# Fitting a nanobody to a dinitrogenase iron-molybdenum cofactor protein

A surface that mixes greasy side chains, lysines and exposed backbone poses a chemical problem: a binder must cover the hydrocarbon without stranding polar groups away from water. This site, on a dinitrogenase iron-molybdenum cofactor protein from Eubacteriales (possibly a single domain of it), offered that mixture across strand, helix and loop.

Target sequence: MKVAVPSEGSNICTHFGHCESFTIAEVEDGKVLNKKVLDAPPHEPGLLPRLLAGEGVNVVIAGGMGSRAQDLFAQQNIKVISGASGPIDDALVAFIKGILKTGPNVCDH

Starting nanobody: QVQLQESGGGLVQAGGSLRVSCAASGRPIRLFVMAWFRQAPGKEREFLAAMALVGATEYGDSVRGRFTISRDYAKNSVDLQLDGLRPEDTAVYYCAASDGYQLTEPEEEFDYWGQGTQVTVSS

In silico complex, binder last:
Amino acid sequence: MKVAVPSEGSNICTHFGHCESFTIAEVEDGKVLNKKVLDAPPHEPGLLPRLLAGEGVNVVIAGGMGSRAQDLFAQQNIKVISGASGPIDDALVAFIKGILKTGPNVCDH
Amino acid sequence: QVQLQESGGGLVQAGGSLRVSCAASGRPIRLFVMAWFRQAPGKEREFLAAMALVGATEYGDSVRGRFTISRDYAKNSVDLQLDGLRPEDTAVYYCAASDGYQLTEPEEEFDYWGQGTQVTVSS
């Protein structure tokens, strides 16, 4: 399974629409097999969901994400987990263990 | 959105083994927390096992060490291997799916349920 995380350095990007990059991690059998970082694409409606779908992404773990963006991901059969924060690697480990905890979705831009 | 159908129930002697299967259609099981529950007549539904999106598992105390949850992405199915069966394991076994992402989702977060398969353990 592939997981995408909007990224600001080694941390989850606080605001989906303003992130520098996306970390794509391949996870299997309780482990992160590999990771890669892609630069954030231009801001166009539906562009990012289609690009991540083309990469084979199944799940996005994000900080804040507006309902319009979440709908666009759903159209690509991509599950969105919003309200995550902190280090990307900690979130990936918690997600793999099934113990990832999230706060309220505070971003809608 | 996802439809679930259990199979593989039946009559088995105490100490025996049985494998129950849950076939999913409509959506890939990798997008769900998958779980097994059971319910005997006159009792509350009991949690047996769950599997998170990336394969982490949890078991109910009464079945830990005897039951094993597994999945097959090619068949889009989740199985529960039932070993060391006892008469008190007699129940209808239900497959369930949740749109959540936590291994310990409460029963109320499971919106998709199969019809159940009967397991009967003779003494």

Residues are numbered sequentially along each chain, without an antibody numbering scheme. Swaps always refer to the nanobody, and target residues are labelled as such. All structures and outcomes were computed from models of the interface, and none was measured. Each round was compared with the parent, the best design up to that point.

## CDR3 and the edge of CDR1

Round 1 made Y101H+Q102R. Y101 had packed against target I81, L100 and T102 and hydrogen-bonded to the last, while Q102 had bonded to the backbone of target L100. The modelled interface improved greatly, and this became the parent. H101 kept the packing on target I81 and L100 and now bonded to the latter's backbone, R102 lay against target L100, and the binder's G100 gained a backbone hydrogen bond to target K79. The smaller ring may have let the loop settle, though neither swap was tested alone.

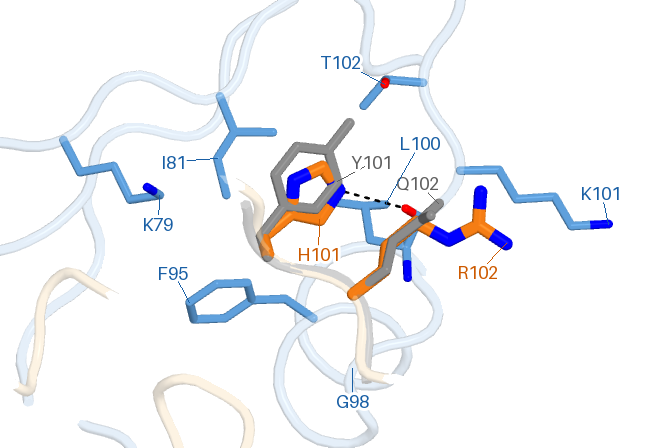
Y101H+Q102R near target K79, I81, L100 and T102, with old side chains gray, new ones orange and target residues blue. Here and below, any dashes link polar atoms that lie close in one sampled model; the discussion ignores those that don't recur across predictions.

Round 2 tried G100V, at the glycine whose backbone bonded to target K79. Predicted binding weakened. Valine only grazed that lysine, and the binder's L53 lost contact with target M1. A side chain branched close to the backbone may have distorted the loop.

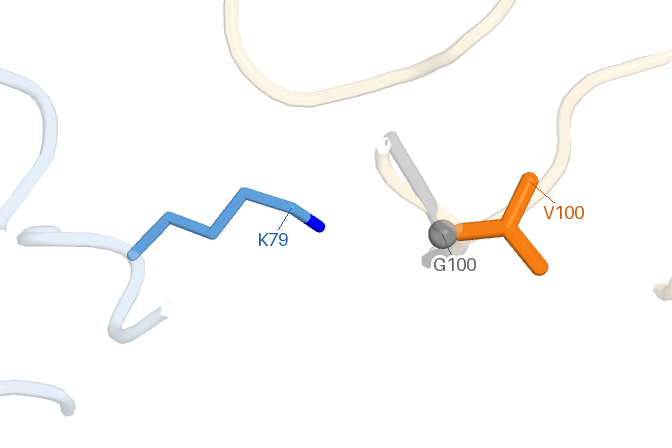
G100V beside target K79.

In round 3, R30S+R102Q replaced arginines that had rested on target M1 and L100, respectively. The modelled interface deteriorated. S30 hardly reached target M1, which the binder's L53 also left, and Q102 bonded to the backbone of target L100 in place of packing on it. Arginine's long hydrocarbon stem may have mattered at either position.

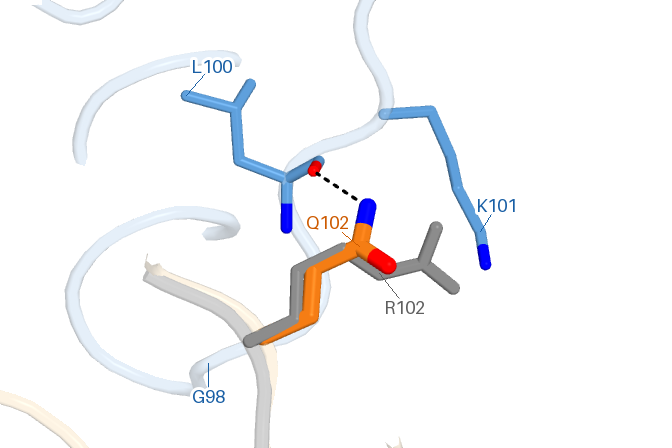
R102Q with target G98, L100 and K101.

## Binder positions 53 and 103 and their surroundings

Round 4 combined R30Q+L31V+L53I+L103F. R30 had touched target M1, and L31 had packed on target N77 and made a backbone bond to target K79. L53 had covered target M1, K79 and F95, while L103 had bonded backbone to backbone with target G98. The variant was predicted to bind far more weakly. Its placement was too uncertain to yield contacts or implicate any one swap.

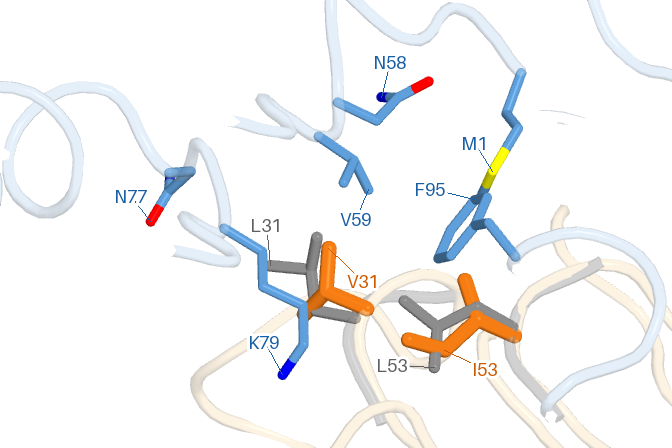
L53I and L31V near target M1, N77, K79 and F95.

R30S+L53F+E58D+R102Q followed in round 5. R30 had lain on target M1, L53 on target M1, K79 and F95, and R102 on target L100; E58 had no lasting contact. The modelled interface deteriorated sharply, again without a reliable pose. Since the swaps at 30 and 102 had cost less in round 3, the additions probably contributed, with the bulky F53 the likelier suspect.

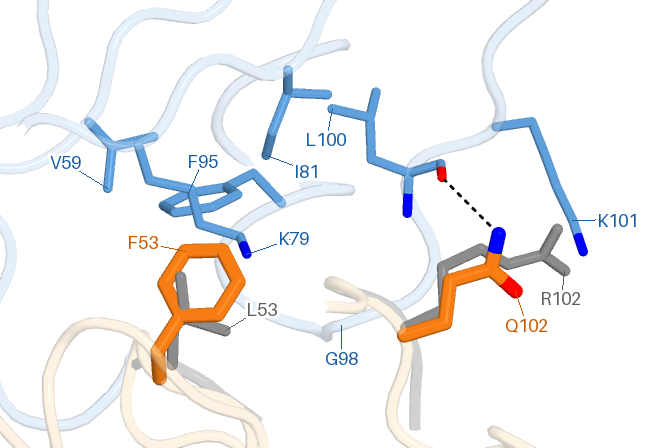
L53F and R102Q near target K79, F95 and L100.

Round 6 introduced A52V+G100T+R102I+L103V. A52 had skimmed target G98, G100 and L103 had made backbone bonds to target K79 and G98, and R102 had packed on target L100. Binding was predicted to be weaker. V52 still only skimmed the surface, and V103 kept its bond and packed on target G98, but T100 and I102 made only glancing contact. The binder's D99 gained a salt bridge to target K79, V54 shifted from target V27 to M1, and A56 left target K97. Threonine branches like valine, so it may have repeated the problem of round 2.

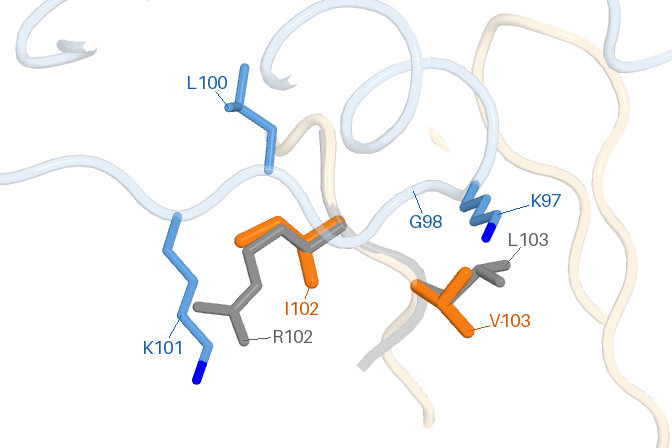
L103V and R102I beside target K97, G98, L100 and K101.

Round 7 paired L53V+L103D, changing the leucine on target M1, K79 and F95 and the one bonded to target G98. The modelled interface deteriorated markedly. D103 preserved the backbone bond, but V53 reached only target K79, and the binder's V54 and A56 lost target V27 and K97. New packing by L31 on target K79 and R102 on target I99 did not compensate. Valine was probably too short to cover the phenylalanine, although the new charge could also have hurt.

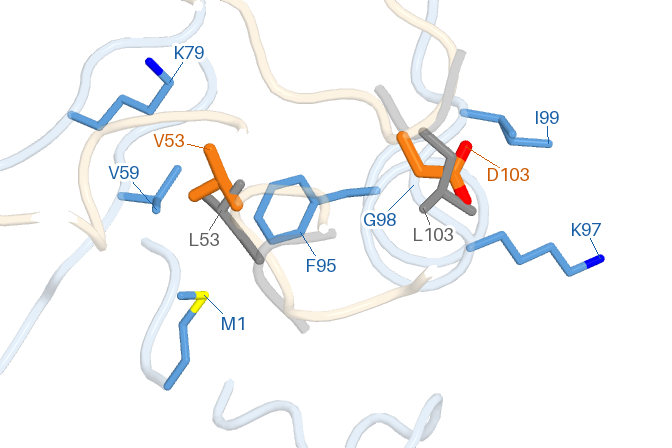
L53V+L103D near target M1, K79, F95 and G98.

## The CDR2 tip and the start of CDR3

Round 8 tested H101S alone, where histidine had packed on target I81 and L100 and bonded to the latter's backbone. Predicted binding became weaker. Serine touched target F95 instead, and the binder's G100 lost its bond to target K79. The ring apparently supplied both packing and a hydrogen bond, perhaps steadying its neighbour too.

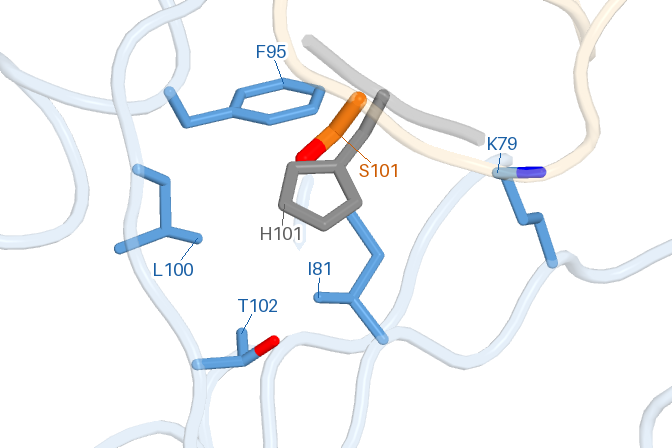
H101S among target K79, I81, F95, L100 and T102.

In round 9, V54A trimmed a side chain that had touched target V27, F95 and I96. The modelled interface improved, making this the parent. Alanine retained only target I96, while the binder's R102 gained packing on target I99. The smaller residue may have let the whole binder seat better, so fewer local contacts need not mean a poorer fit.

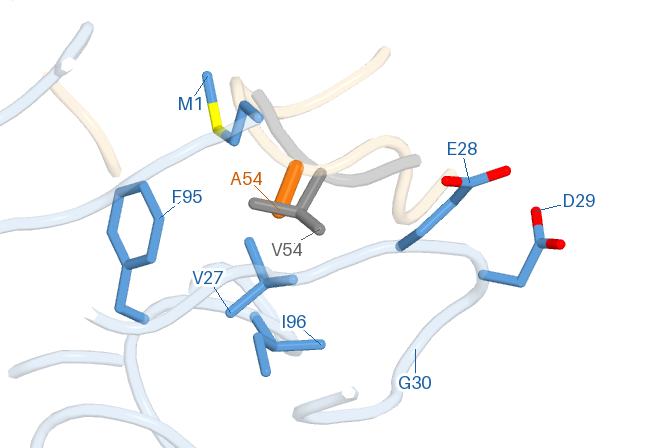
V54A near target M1, V27, F95 and I96.

Round 10 brought G55N+E58D+D99N+E105R. Of the old residues, only D99 had a steady contact, a backbone bond to target K79. The design was predicted to bind more tightly, and all four swaps were carried forward. N99 kept that bond, the other new residues made no steady contact, and the binder's R27 gained a hydrogen bond to target N77. The binder also became more positive, but the contacts did not reveal which swap helped.

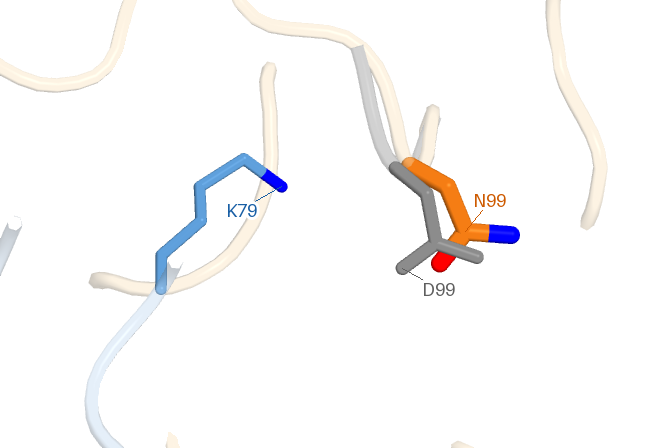
D99N beside target K79.

G100D, in round 11, revisited the glycine bonded to target K79. The modelled interface was essentially unchanged, and the parent was retained. Aspartate lost the bond and scarcely met the lysine, so losing that bond was not always costly. Its lack of valine's early branch, or its charge near a lysine, might explain the tolerance.

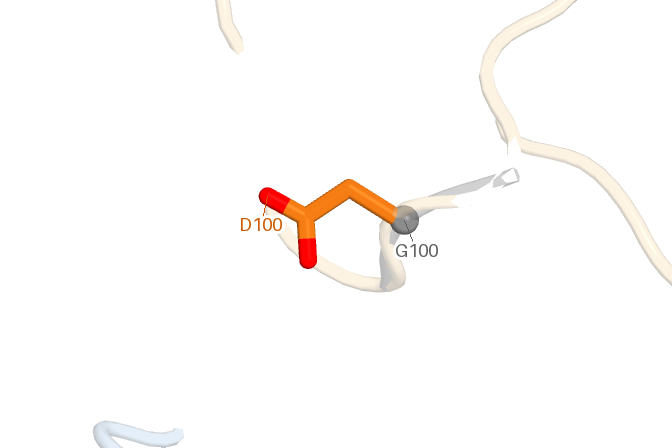
G100D, with no target residue close enough to be drawn.

## CDR1 and the contacts along the target's helix and loop

Round 12 made L31D+A54I. In this parent, L31 had packed on target N77 and K79 and bonded to the latter through its backbone, while A54 had touched target F95 and I96. Predicted binding weakened greatly. I54 additionally reached target M1 and V27, but D31 kept only the backbone bond. The binder's R27 and P28 lost target N77, and R30 lost target N58. Removing the leucine may have loosened CDR1, or the larger residue at 54 may have tilted it away.

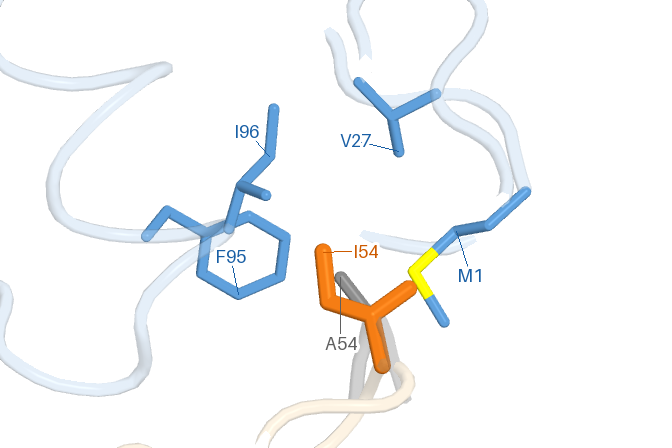
A54I against target M1, V27, F95 and I96.

Round 13 tried R27K+L31I+A54W+N99S. R27 had bonded to target N77, L31 had packed on target N77 and K79, and A54 on target F95 and I96; both L31 and N99 had backbone bonds to target K79. The modelled interface deteriorated severely, and no trustworthy pose emerged. Tryptophan could have crowded a spot where alanine had outdone valine, but its effect was not isolated.

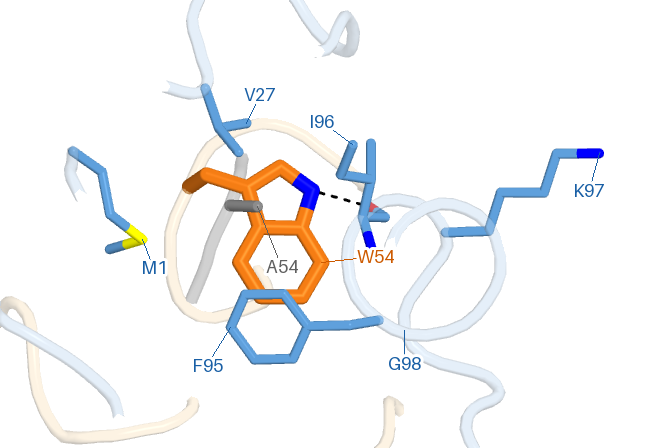
A54W near target V27, F95, I96 and K97.

For round 14 the swaps were R102M+L103N. R102 had packed on target I99 and L100 and bonded to the latter's backbone, and L103 had bonded to target G98. The variant was predicted to bind much more weakly. N103 kept its backbone bond, and M102 spread over target G98 through K101 but made no hydrogen bond. Broader packing perhaps could not replace arginine's polar end, or asparagine suited the loop poorly.

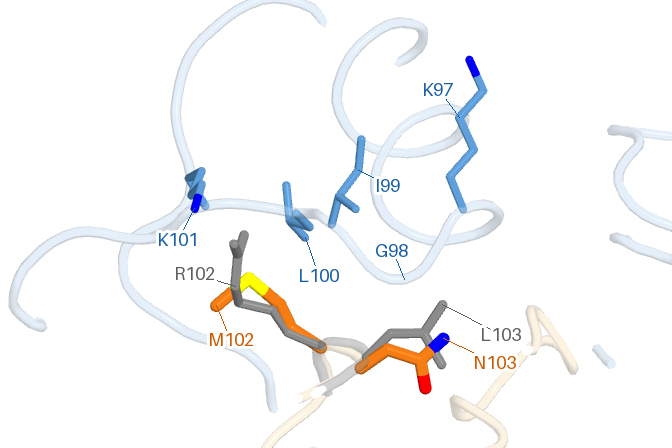
R102M+L103N along target G98, I99, L100 and K101.

Round 15 combined R27K+R30K+A56I+L103Q. R27 and L103 had bonded to target N77 and G98, while R30 and A56 had packed on target N58 and K97. The modelled interface deteriorated. Both lysines and Q103 preserved the old contacts, but I56 touched target G30 instead of K97. The binder's N55 gained a bond to target D29, and L53 touched target M1. Extra bulk at 56 may have displaced CDR2.

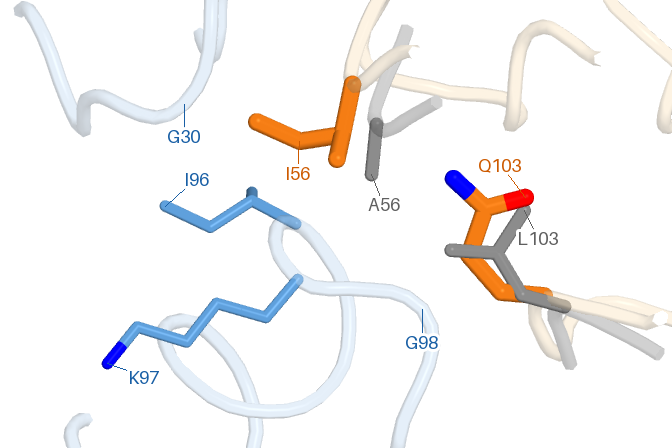
A56I and L103Q near target G30, K97 and G98.

R27S+L31R+L53G+L103K made up round 16. R27 had bonded to target N77, L31 had held target N77 and K79, L53 had covered target K79 and F95, and L103 had bonded to target G98. Predicted binding was far weaker, with no dependable placement. Stripping hydrophobic cover while adding positive charges near target lysines was a plausible cause.

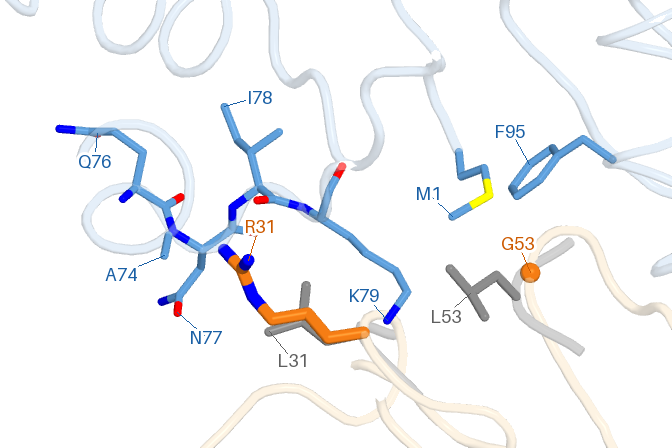
L53G and L31R, laid onto the parent's pose, near target N77, K79 and F95.

Round 17 made A54V+N99D+R102Q+D111Q. A54 had touched target F95 and I96, N99 had bonded to target K79, R102 had engaged target I99 and L100, and D111 had no steady contact. The modelled interface deteriorated. V54 added target M1 and V27, and the binder's L53 also reached target M1. D99 kept its bond and Q111 stayed out of contact. Q102 held target L100 but not I99, and R27 lost target N77. This fitted the preference for alanine seen in round 9, though the other swaps may have shared the cost.

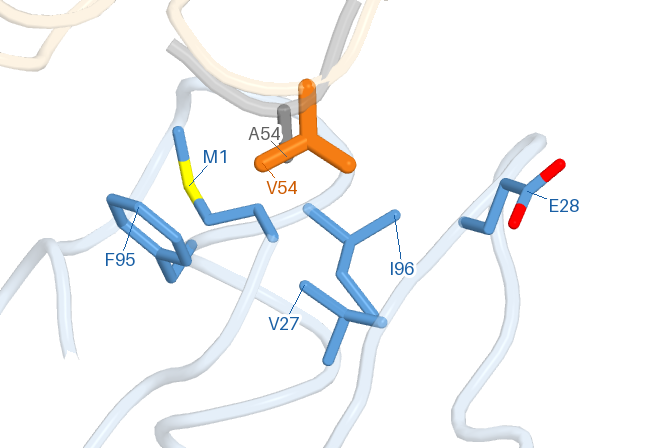
A54V near target M1, V27, F95 and I96.

## What this target wants

The best design came from round 10 and carried V54A+G55N+E58D+D99N+Y101H+Q102R+E105R. Its interface was confidently modelled, and it was predicted to bind far more tightly than the starting nanobody.

Best design: QVQLQESGGGLVQAGGSLRVSCAASGRPIRLFVMAWFRQAPGKEREFLAAMALANATDYGDSVRGRFTISRDYAKNSVDLQLDGLRPEDTAVYYCAASNGHRLTRPEEEFDYWGQGTQVTVSS

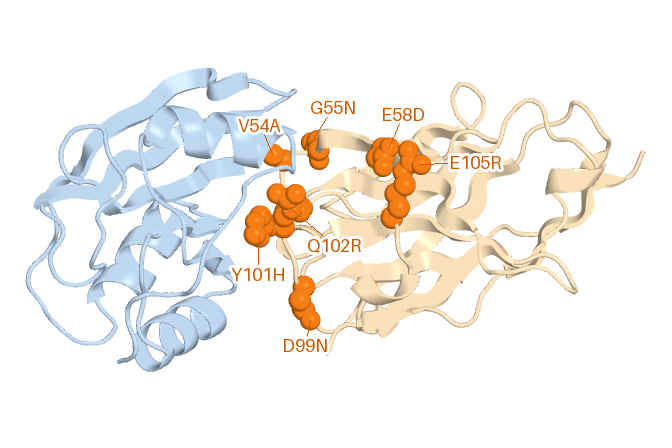
The whole final complex, with the target pale blue, the binder pale orange and side chains that differ from the start as orange spheres.

The predictions favored backbone hydrogen bonds from binder positions 31, 99 and 100 to target K79, and from 103 to target G98. Around these, they favored leucine at 31 against target N77 and K79, and leucine at 53 over target K79 and F95. R27, P28 and R30 completed the binder's rim at target N77 and N58. Leucine at 103 was never bettered, though all three leucines were only ever changed alongside other swaps.

Single swaps gave the clearest predicted preferences: alanine over valine at 54 beside target I96, histidine over serine at 101 against target I81 and L100, and glycine over valine at 100, where aspartate was also tolerated. Combined swaps suggested arginine at 102, for packing and hydrogen bonding on the target's loop, and a small residue at 56 beside target K97. The changes to avoid, on these predictions, were added bulk at the CDR2 tip, early branching at 100, and trading the leucines for shorter or charged side chains.